Side-chain replacements in a minibinder against an anaerobic benzoate catabolism transcriptional regulator

The target is the anaerobic benzoate catabolism transcriptional regulator from Actinomycetota, possibly a single domain of it.

Target sequence: MSGNADREYVIRGPQSFGMALREFRLRRGLTQAELAKTSGLHRSYLSELERGSTTDAVRYLVLACRALDLEIVLRPREGARKNGA

Starting binder sequence: NFEDELEDFKLAFYLFEDIAEAIKDASIKIAFVKIFAKIFNKAMKKFIKRVRKEVKKKGKDKESKELLKRIQKMYKDYKKKFKELLKELKKKS

Predicted starting complex, target first:
């Protein structure tokens, strides 16, 4: 049962990154406004990130990693949830 | 808009630093830095060209010119950071 809470996300582009960011935010019970406030990001930019909109930041990283047969994986950090309870 | 694109370049570089730090093999790390720097710098040059065209279109007002200068300075600083990082990595190999 805890395996669903610790799911890893392979990042293939802006859309998979946005999906992962949204899933991890929702699992922590945070609104976009709350996450934006704590991260220092504008809420509108965070919304665009989660939607996988046309910003290319993640695309550049994925392209460089794929050229070297590397994968980018997002997963919860060990122990971080217990401190944020 | 241009502010969101600027934030995107900042995020890309921030994530790049973390990913590069995580790569343990020195040869792969150097290759990653070179490949990313080429992609990143090419994209920033295109962004600067678009901003310059918009400044000209808006009649070159002071606010638009200052935005362009700030973006150009950021590009110069990122180029310097890539060069310094590669110099340090090659010194260890």
């Amino acid at each position: 049962m805890s395996g669903n809470a610790d799911r890893e996300y392979v990042i293939r582009g802006p859309q998979s990154f946005g999906m992962a960011l949204r899933e991890f935010r929702l699992r922590r019970g945070l609104t976009q406004a709350e996450l934006a406030k704590t991260s220092g990001l504008h809420r509108s930019y965070l919304s665009e990130l989660e939607r996988g909109s046309t910003t290319d930041a993640v695309r550049y990283l994925v392209l460089a990693c794929r050229a070297l047969d590397l994968e980018i994986v997002l997963r919860p950090r060990e122990g971080a949830r217990k401190n944020g309870a | 808009n241009f502010e969101d694109e600027l934030e995107d370049f900042k995020l890309a570089f921030y994530l790049f630093e973390d990913i590069a730090e995580a790569i343990k093999d020195a040869s792969i790390k150097i290759a990653f830095v070179k490949i990313f720097a080429k992609i990143f710098n090419k994209a920033m040059k295109k962004f600067i060209k678009r901003v310059r065209k918009e400044v000209k279109k808006k009649g070159k007002d002071k606010e638009s010119k200052e935005l362009l200068k700030r973006i150009q300075k950021m590009y110069k600083d990122y180029k310097k950071k890539f060069k310094e990082l590669l110099k340090e990595l090659k010194k260890k190999s």

All structures and changes in binding described here are computed predictions, not measurements.

Round 1 checks F9W and F32I in silico, and the pair looks like a downgrade from the starting design, which serves as the reference until bettered. Binder Phe9, in helix 1, only grazes target Tyr60, whereas binder Phe32, in helix 2, rests on target Ala64, Cys65 and Leu68. Isoleucine may cover this nonpolar patch less well, but the variant has no reliable bound structure to confirm it.

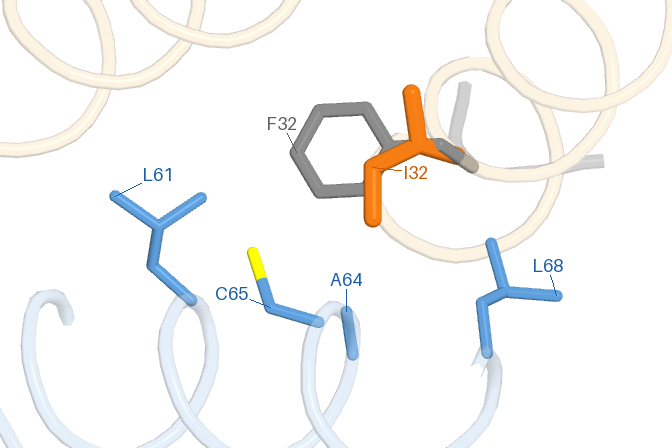
F32I near target Leu61, Ala64, Cys65 and Leu68, with the old side chain gray, the new one orange and target residues blue. Here and below, any dashes link polar atoms that lie close in one sampled model; the discussion ignores those that don't recur across predictions.

In round 2, the D4Q, I19H and F32L variant's predicted grip is looser than the reference's. Binder Gln4 removes a negative charge near target Glu48 and meets Tyr45, while binder His19 and Leu32 keep their predecessors' partners. However, binder Asp8 loses its hydrogen bonds to the target backbone at Asp56 and Ala57. That loss, or a polar histidine against target Leu61 and Ile72, may outweigh a new salt bridge from binder Asp18 to target Arg77.

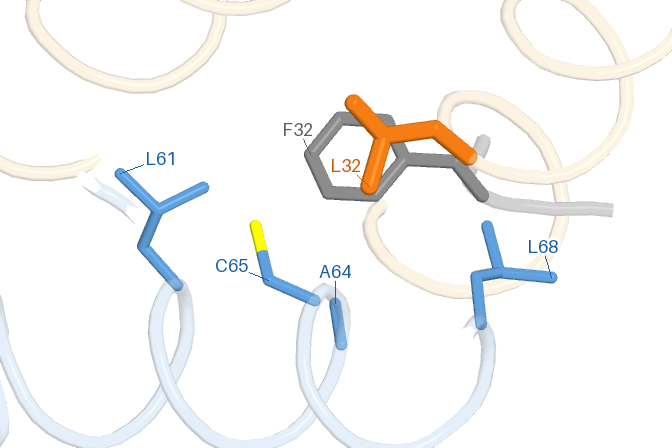
F32L beside target Leu61, Ala64, Cys65 and Leu68.

In round 3, I19A with I39M likely leaves complex formation unaffected, and neither is kept. Binder Ala19 gives up target Ile72 and scarcely reaches Leu61, while the longer Met39 in binder helix 2 extends from target Tyr60 to Leu63 and Ala64.

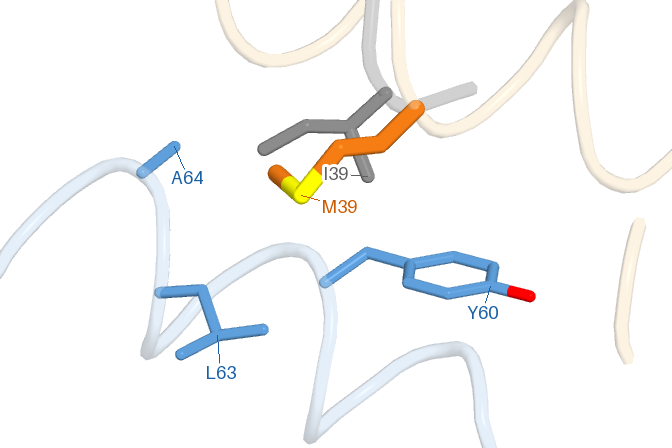
I39M with target Tyr60, Leu63 and Ala64.

When E7V and A31I are modeled in round 4, the complex is greatly destabilized. In the reference, binder Glu7 lies against target Tyr45, and binder Ala31 against target Leu68. Both new side chains are β-branched, which helices tolerate less well, and isoleucine may crowd Leu68, although the variant cannot be placed with confidence.

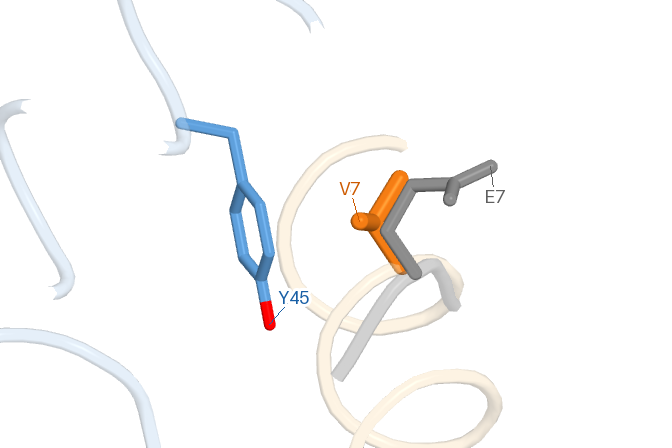
E7V next to target Tyr45.

In round 5, the expected effect of I23F, I35W and F36V on affinity is strongly detrimental. Binder loop residue Ile23 normally touches target Leu70, while binder Ile35 and Phe36 together cover target Tyr60, Leu61, Ala64 and Leu68. No dependable complex emerges. All the new residues are hydrophobic, which suggests that shape matters here too.

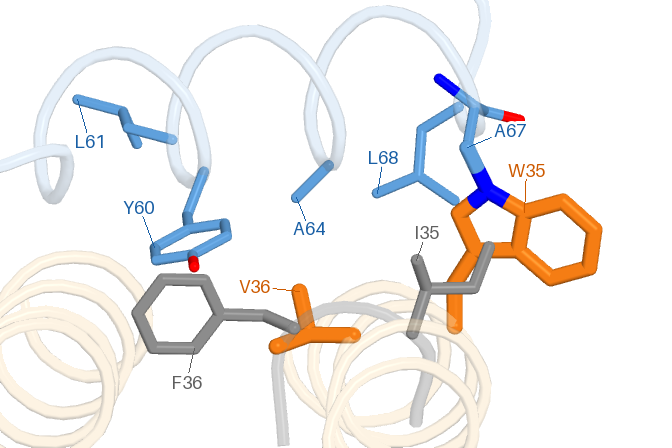
I35W and F36V with target Tyr60, Leu61, Ala64, Ala67 and Leu68.

Under D8N, F32S, I35W and F36I in round 6, predicted affinity drops sharply, and the binding arrangement is uncertain. In the reference, binder Asp8 hydrogen-bonds to target Tyr45 and to the backbone of Asp56 and Ala57. Asparagine is a weaker acceptor, but the other replacements also strip both phenylalanines from the helix 2 patch, so the cause cannot be isolated.

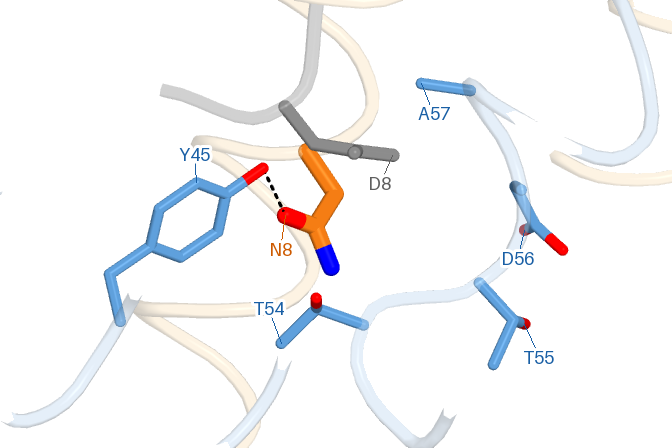
D8N among target Tyr45, Thr55, Asp56 and Ala57.

Round 7 checks D8R, L11I and L15A computationally, and the set looks like a major downgrade. Arginine cannot accept hydrogen bonds as aspartate does. The other replacements reshape binder Leu11, which sits on target Tyr45 and Leu49, and truncate binder Leu15, which sits on target Leu61. Helix 1 may thus lose its footing, though no trustworthy structure shows this.

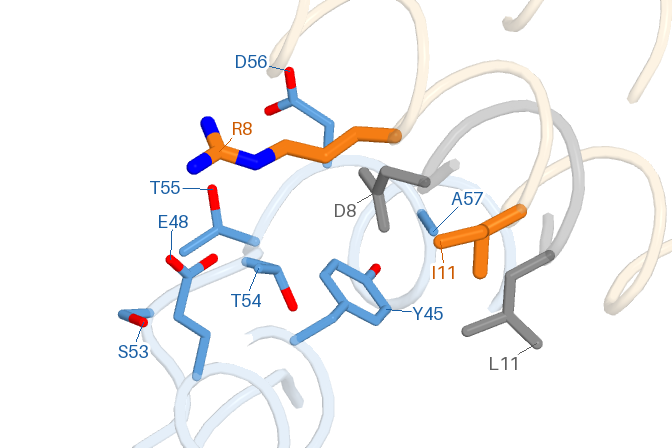
D8R and L11I near target Tyr45, Glu48, Asp56 and Ala57.

In round 8, the E7R and L11M variant's modeled grip is looser than before. Binder Arg7 shifts from target Tyr45 to His42, binder Met11 keeps Tyr45 but loses target Leu49, and binder Phe32 parts from target Leu68. Thinner nonpolar packing is a plausible cause. The starting design remains the reference.

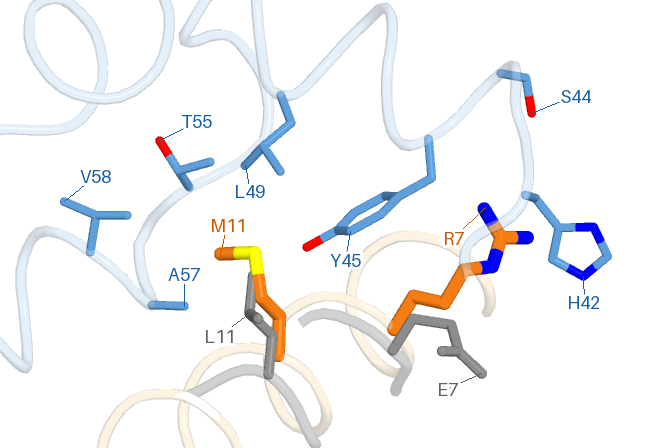
L11M and E7R with target His42, Tyr45 and Leu49.

In round 9, the combination of D4L, L11F, R50K and K73E likely favors complex formation by a wide margin and becomes the reference. Binder Leu4 trades a like-charge approach to target Glu48 for packing against Ser44 and Tyr45. The larger ring of binder Phe11 retains target Tyr45 and Leu49 and adds Phe17 and Leu41, apparently filling a hydrophobic site more fully. Binder positions 50 and 73 make no lasting contact, so the helix 1 replacements are the likelier contributors, though none is tested alone.

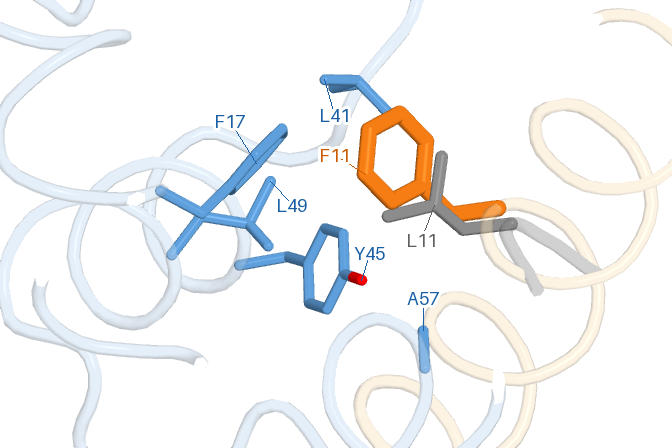
L11F among target Phe17, Leu41, Tyr45, Leu49 and Ala57.

When E7M, F9Q and A22S are modeled in round 10, the complex is stabilized, and all three enter the reference. Binder Met7 forfeits a hydrogen bond to the target His42 backbone but still lies against His42 and Tyr45, whose rings may suit an uncharged neighbor. Binder Gln9 hydrogen-bonds to target Tyr60, where phenylalanine only packed. Binder Ser22 has no persistent partner on the target.

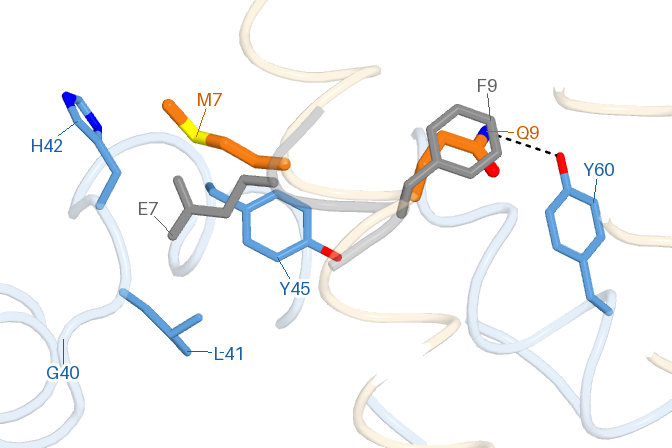
E7M and F9Q with target His42, Tyr45 and Tyr60.

In round 11, the predicted effect of L15Y, F16M and A31G on affinity is severely detrimental. Binder positions 15 and 16 meet target Leu61 much as before, but binder Gly31 hardly reaches target Leu68, and binder Phe32 loses it. Uncovering this leucine, perhaps with glycine loosening helix 2, could explain the decline.

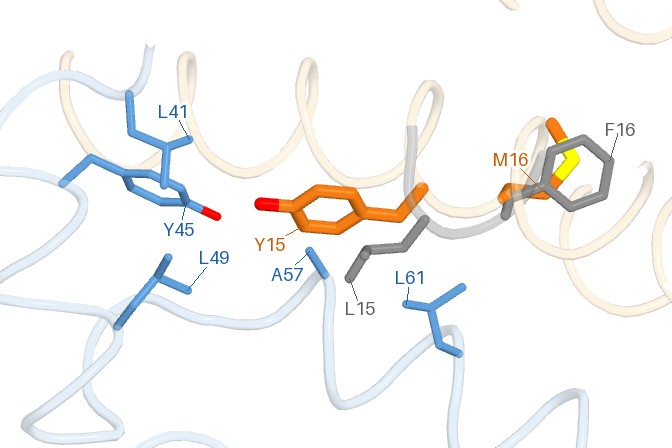
L15Y and F16M near target Leu41, Tyr45, Leu49, Ala57 and Leu61.

Under M7V, Q9K, F32V and F40I in round 12, computed affinity falls steeply. Binder Val7 loses target His42, and binder Lys9 touches target Tyr60 without the hydrogen bond. Binder Ile40 still reaches that tyrosine, but binder Val32 keeps only target Leu68, seemingly too short to span Ala64 and Cys65 as well.

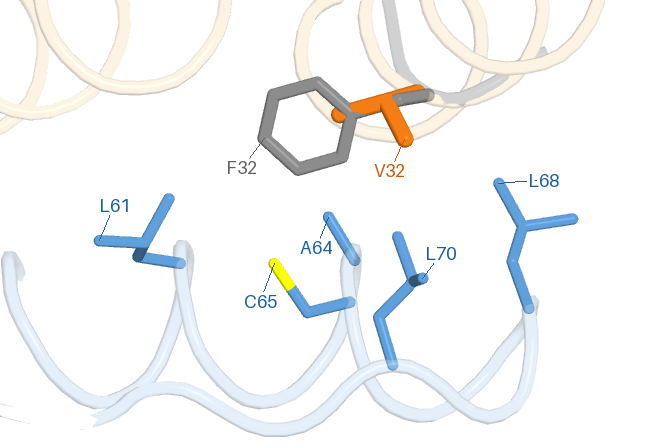
F32V beside target Ala64, Cys65, Leu68 and Leu70.

Round 13 checks F11M, I19M, F32M and F36L in silico, and the result looks like a large downgrade. Binder Met11 leaves target Phe17, Leu41, Tyr45 and Leu49 for Ala57, and binder Leu36 leaves target Tyr60 and Leu61 for Ala64. Contact with target Cys65 passes from binder position 32 to 19. Flexible aliphatic chains appear to be poor substitutes for the broad, rigid rings.

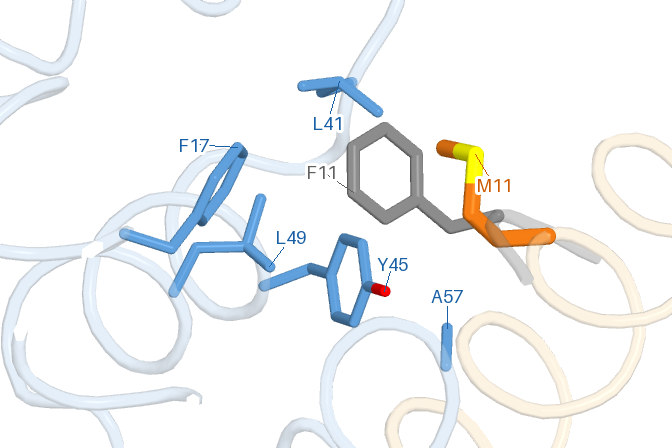
F11M among target Phe17, Leu41, Tyr45, Leu49 and Ala57.

In round 14, the L4E, F16I and A31V variant's expected grip is far looser, with no well-defined bound geometry. Glutamate returns a negative charge to binder position 4, where aspartate lay close to target Glu48, and valine may crowd target Leu68. Binder Phe16 only brushes target Leu61, so its contacts reveal little.

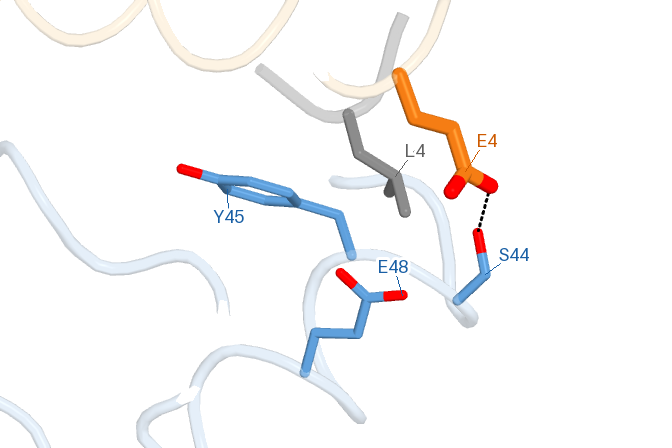
L4E with target Ser44, Tyr45 and Glu48.

In round 15, I19A with A43G likely favors complex formation, and both join the reference. Binder Ala19 largely withdraws from target Leu61 and Ile72, as binder Gly43 does from target Tyr60. Elsewhere, binder Gln9 gains a hydrogen bond to target Asp56 and binder Phe11 reaches target Ala57, while some other packing is lost. Smaller residues may let the helices settle differently, but the contacts do not clearly explain the gain, and I19A brings none alongside I39M in round 3.

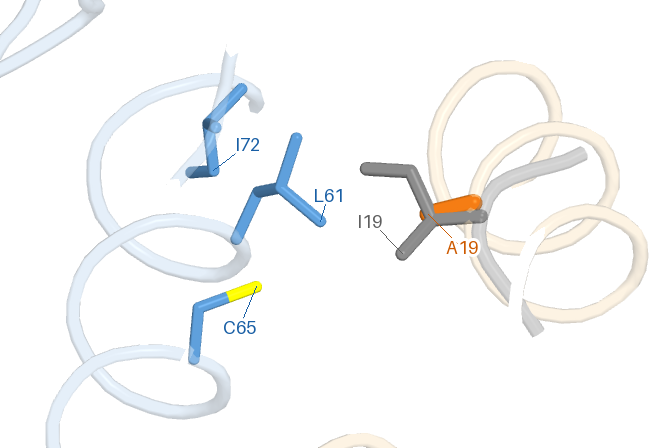
I19A near target Leu61, Cys65 and Ile72.

When A12G, Y14V, R70D and I71A are modeled in round 16, the complex is essentially unaffected, and the reference stands. Binder Gly12 sheds most packing against target Ala57 and Tyr60, and binder Gln9 loses its bond to Tyr60, possibly offset by binder Leu15 reaching target Phe17 and Val58. Binder Val14 loses only a glancing contact with target Gly84, and the helix 3 positions 70 and 71 do not engage the target.

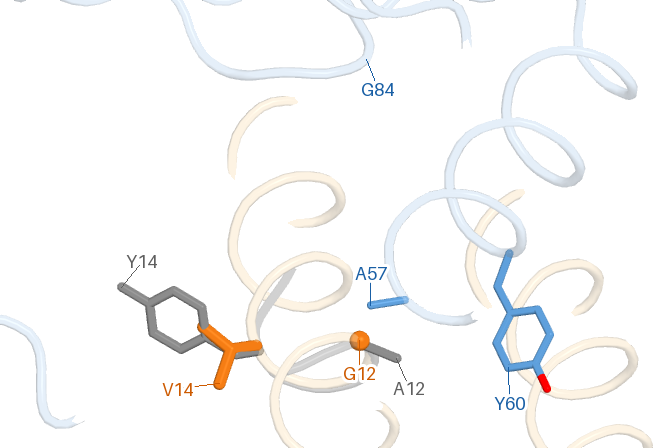
A12G and Y14V with target Ala57, Tyr60 and Gly84.

In round 17, E5K, S64D and S93Q have no expected effect on affinity and are not retained. Binder Lys5 removes a like charge near target Asp56 but forms no stable salt bridge, and binder positions 64 and 93 stay out of contact. Binder Met7 gains target Leu41 while binder Leu4 loses target Ser44, perhaps an even exchange.

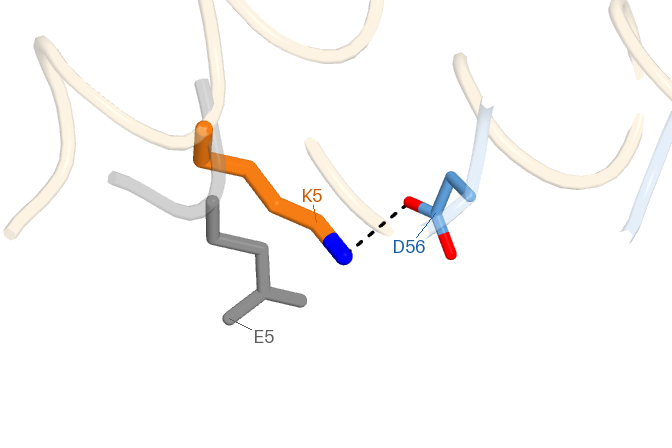
E5K next to target Asp56.

The best design overall comes from round 15 and carries D4L, E7M, F9Q, L11F, I19A, A22S, A43G, R50K and K73E. Its interface is confidently modeled, and it is predicted to bind far better than the starting design.

Final binder sequence: NFELELMDQKFAFYLFEDAAESIKDASIKIAFVKIFAKIFNKGMKKFIKKVRKEVKKKGKDKESKELLKRIQEMYKDYKKKFKELLKELKKKS

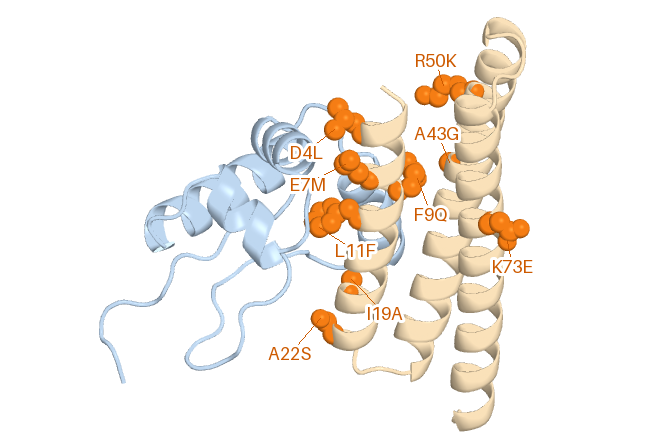
The final complex, with the target pale blue, the binder pale orange and side chains that differ from the start as orange spheres.

On binder helix 1, the predictions favor uncharged, hydrophobic residues at positions 4 and 7 around target Tyr45, and phenylalanine at 11 against target Phe17, Leu41, Tyr45 and Leu49. Binder Asp8 and Gln9 supply the hydrogen bonds, together engaging target Tyr45, Asp56, Ala57 and Tyr60. On helix 2, they favor binder Ala31, Phe32, Ile35 and Phe36, with hydrophobic residues at 39 and 40, covering the target helix from Tyr60 to Leu68. Small residues are favored as a pair at binder positions 19 and 43.

The predictions disfavor binders with an acidic residue at position 4, a replacement for Asp8, a non-aromatic residue at 11, 32 or 36, tryptophan at 35, or a change in size at 31. Because every round combines replacements, these preferences are inferred from recurring patterns rather than established individually.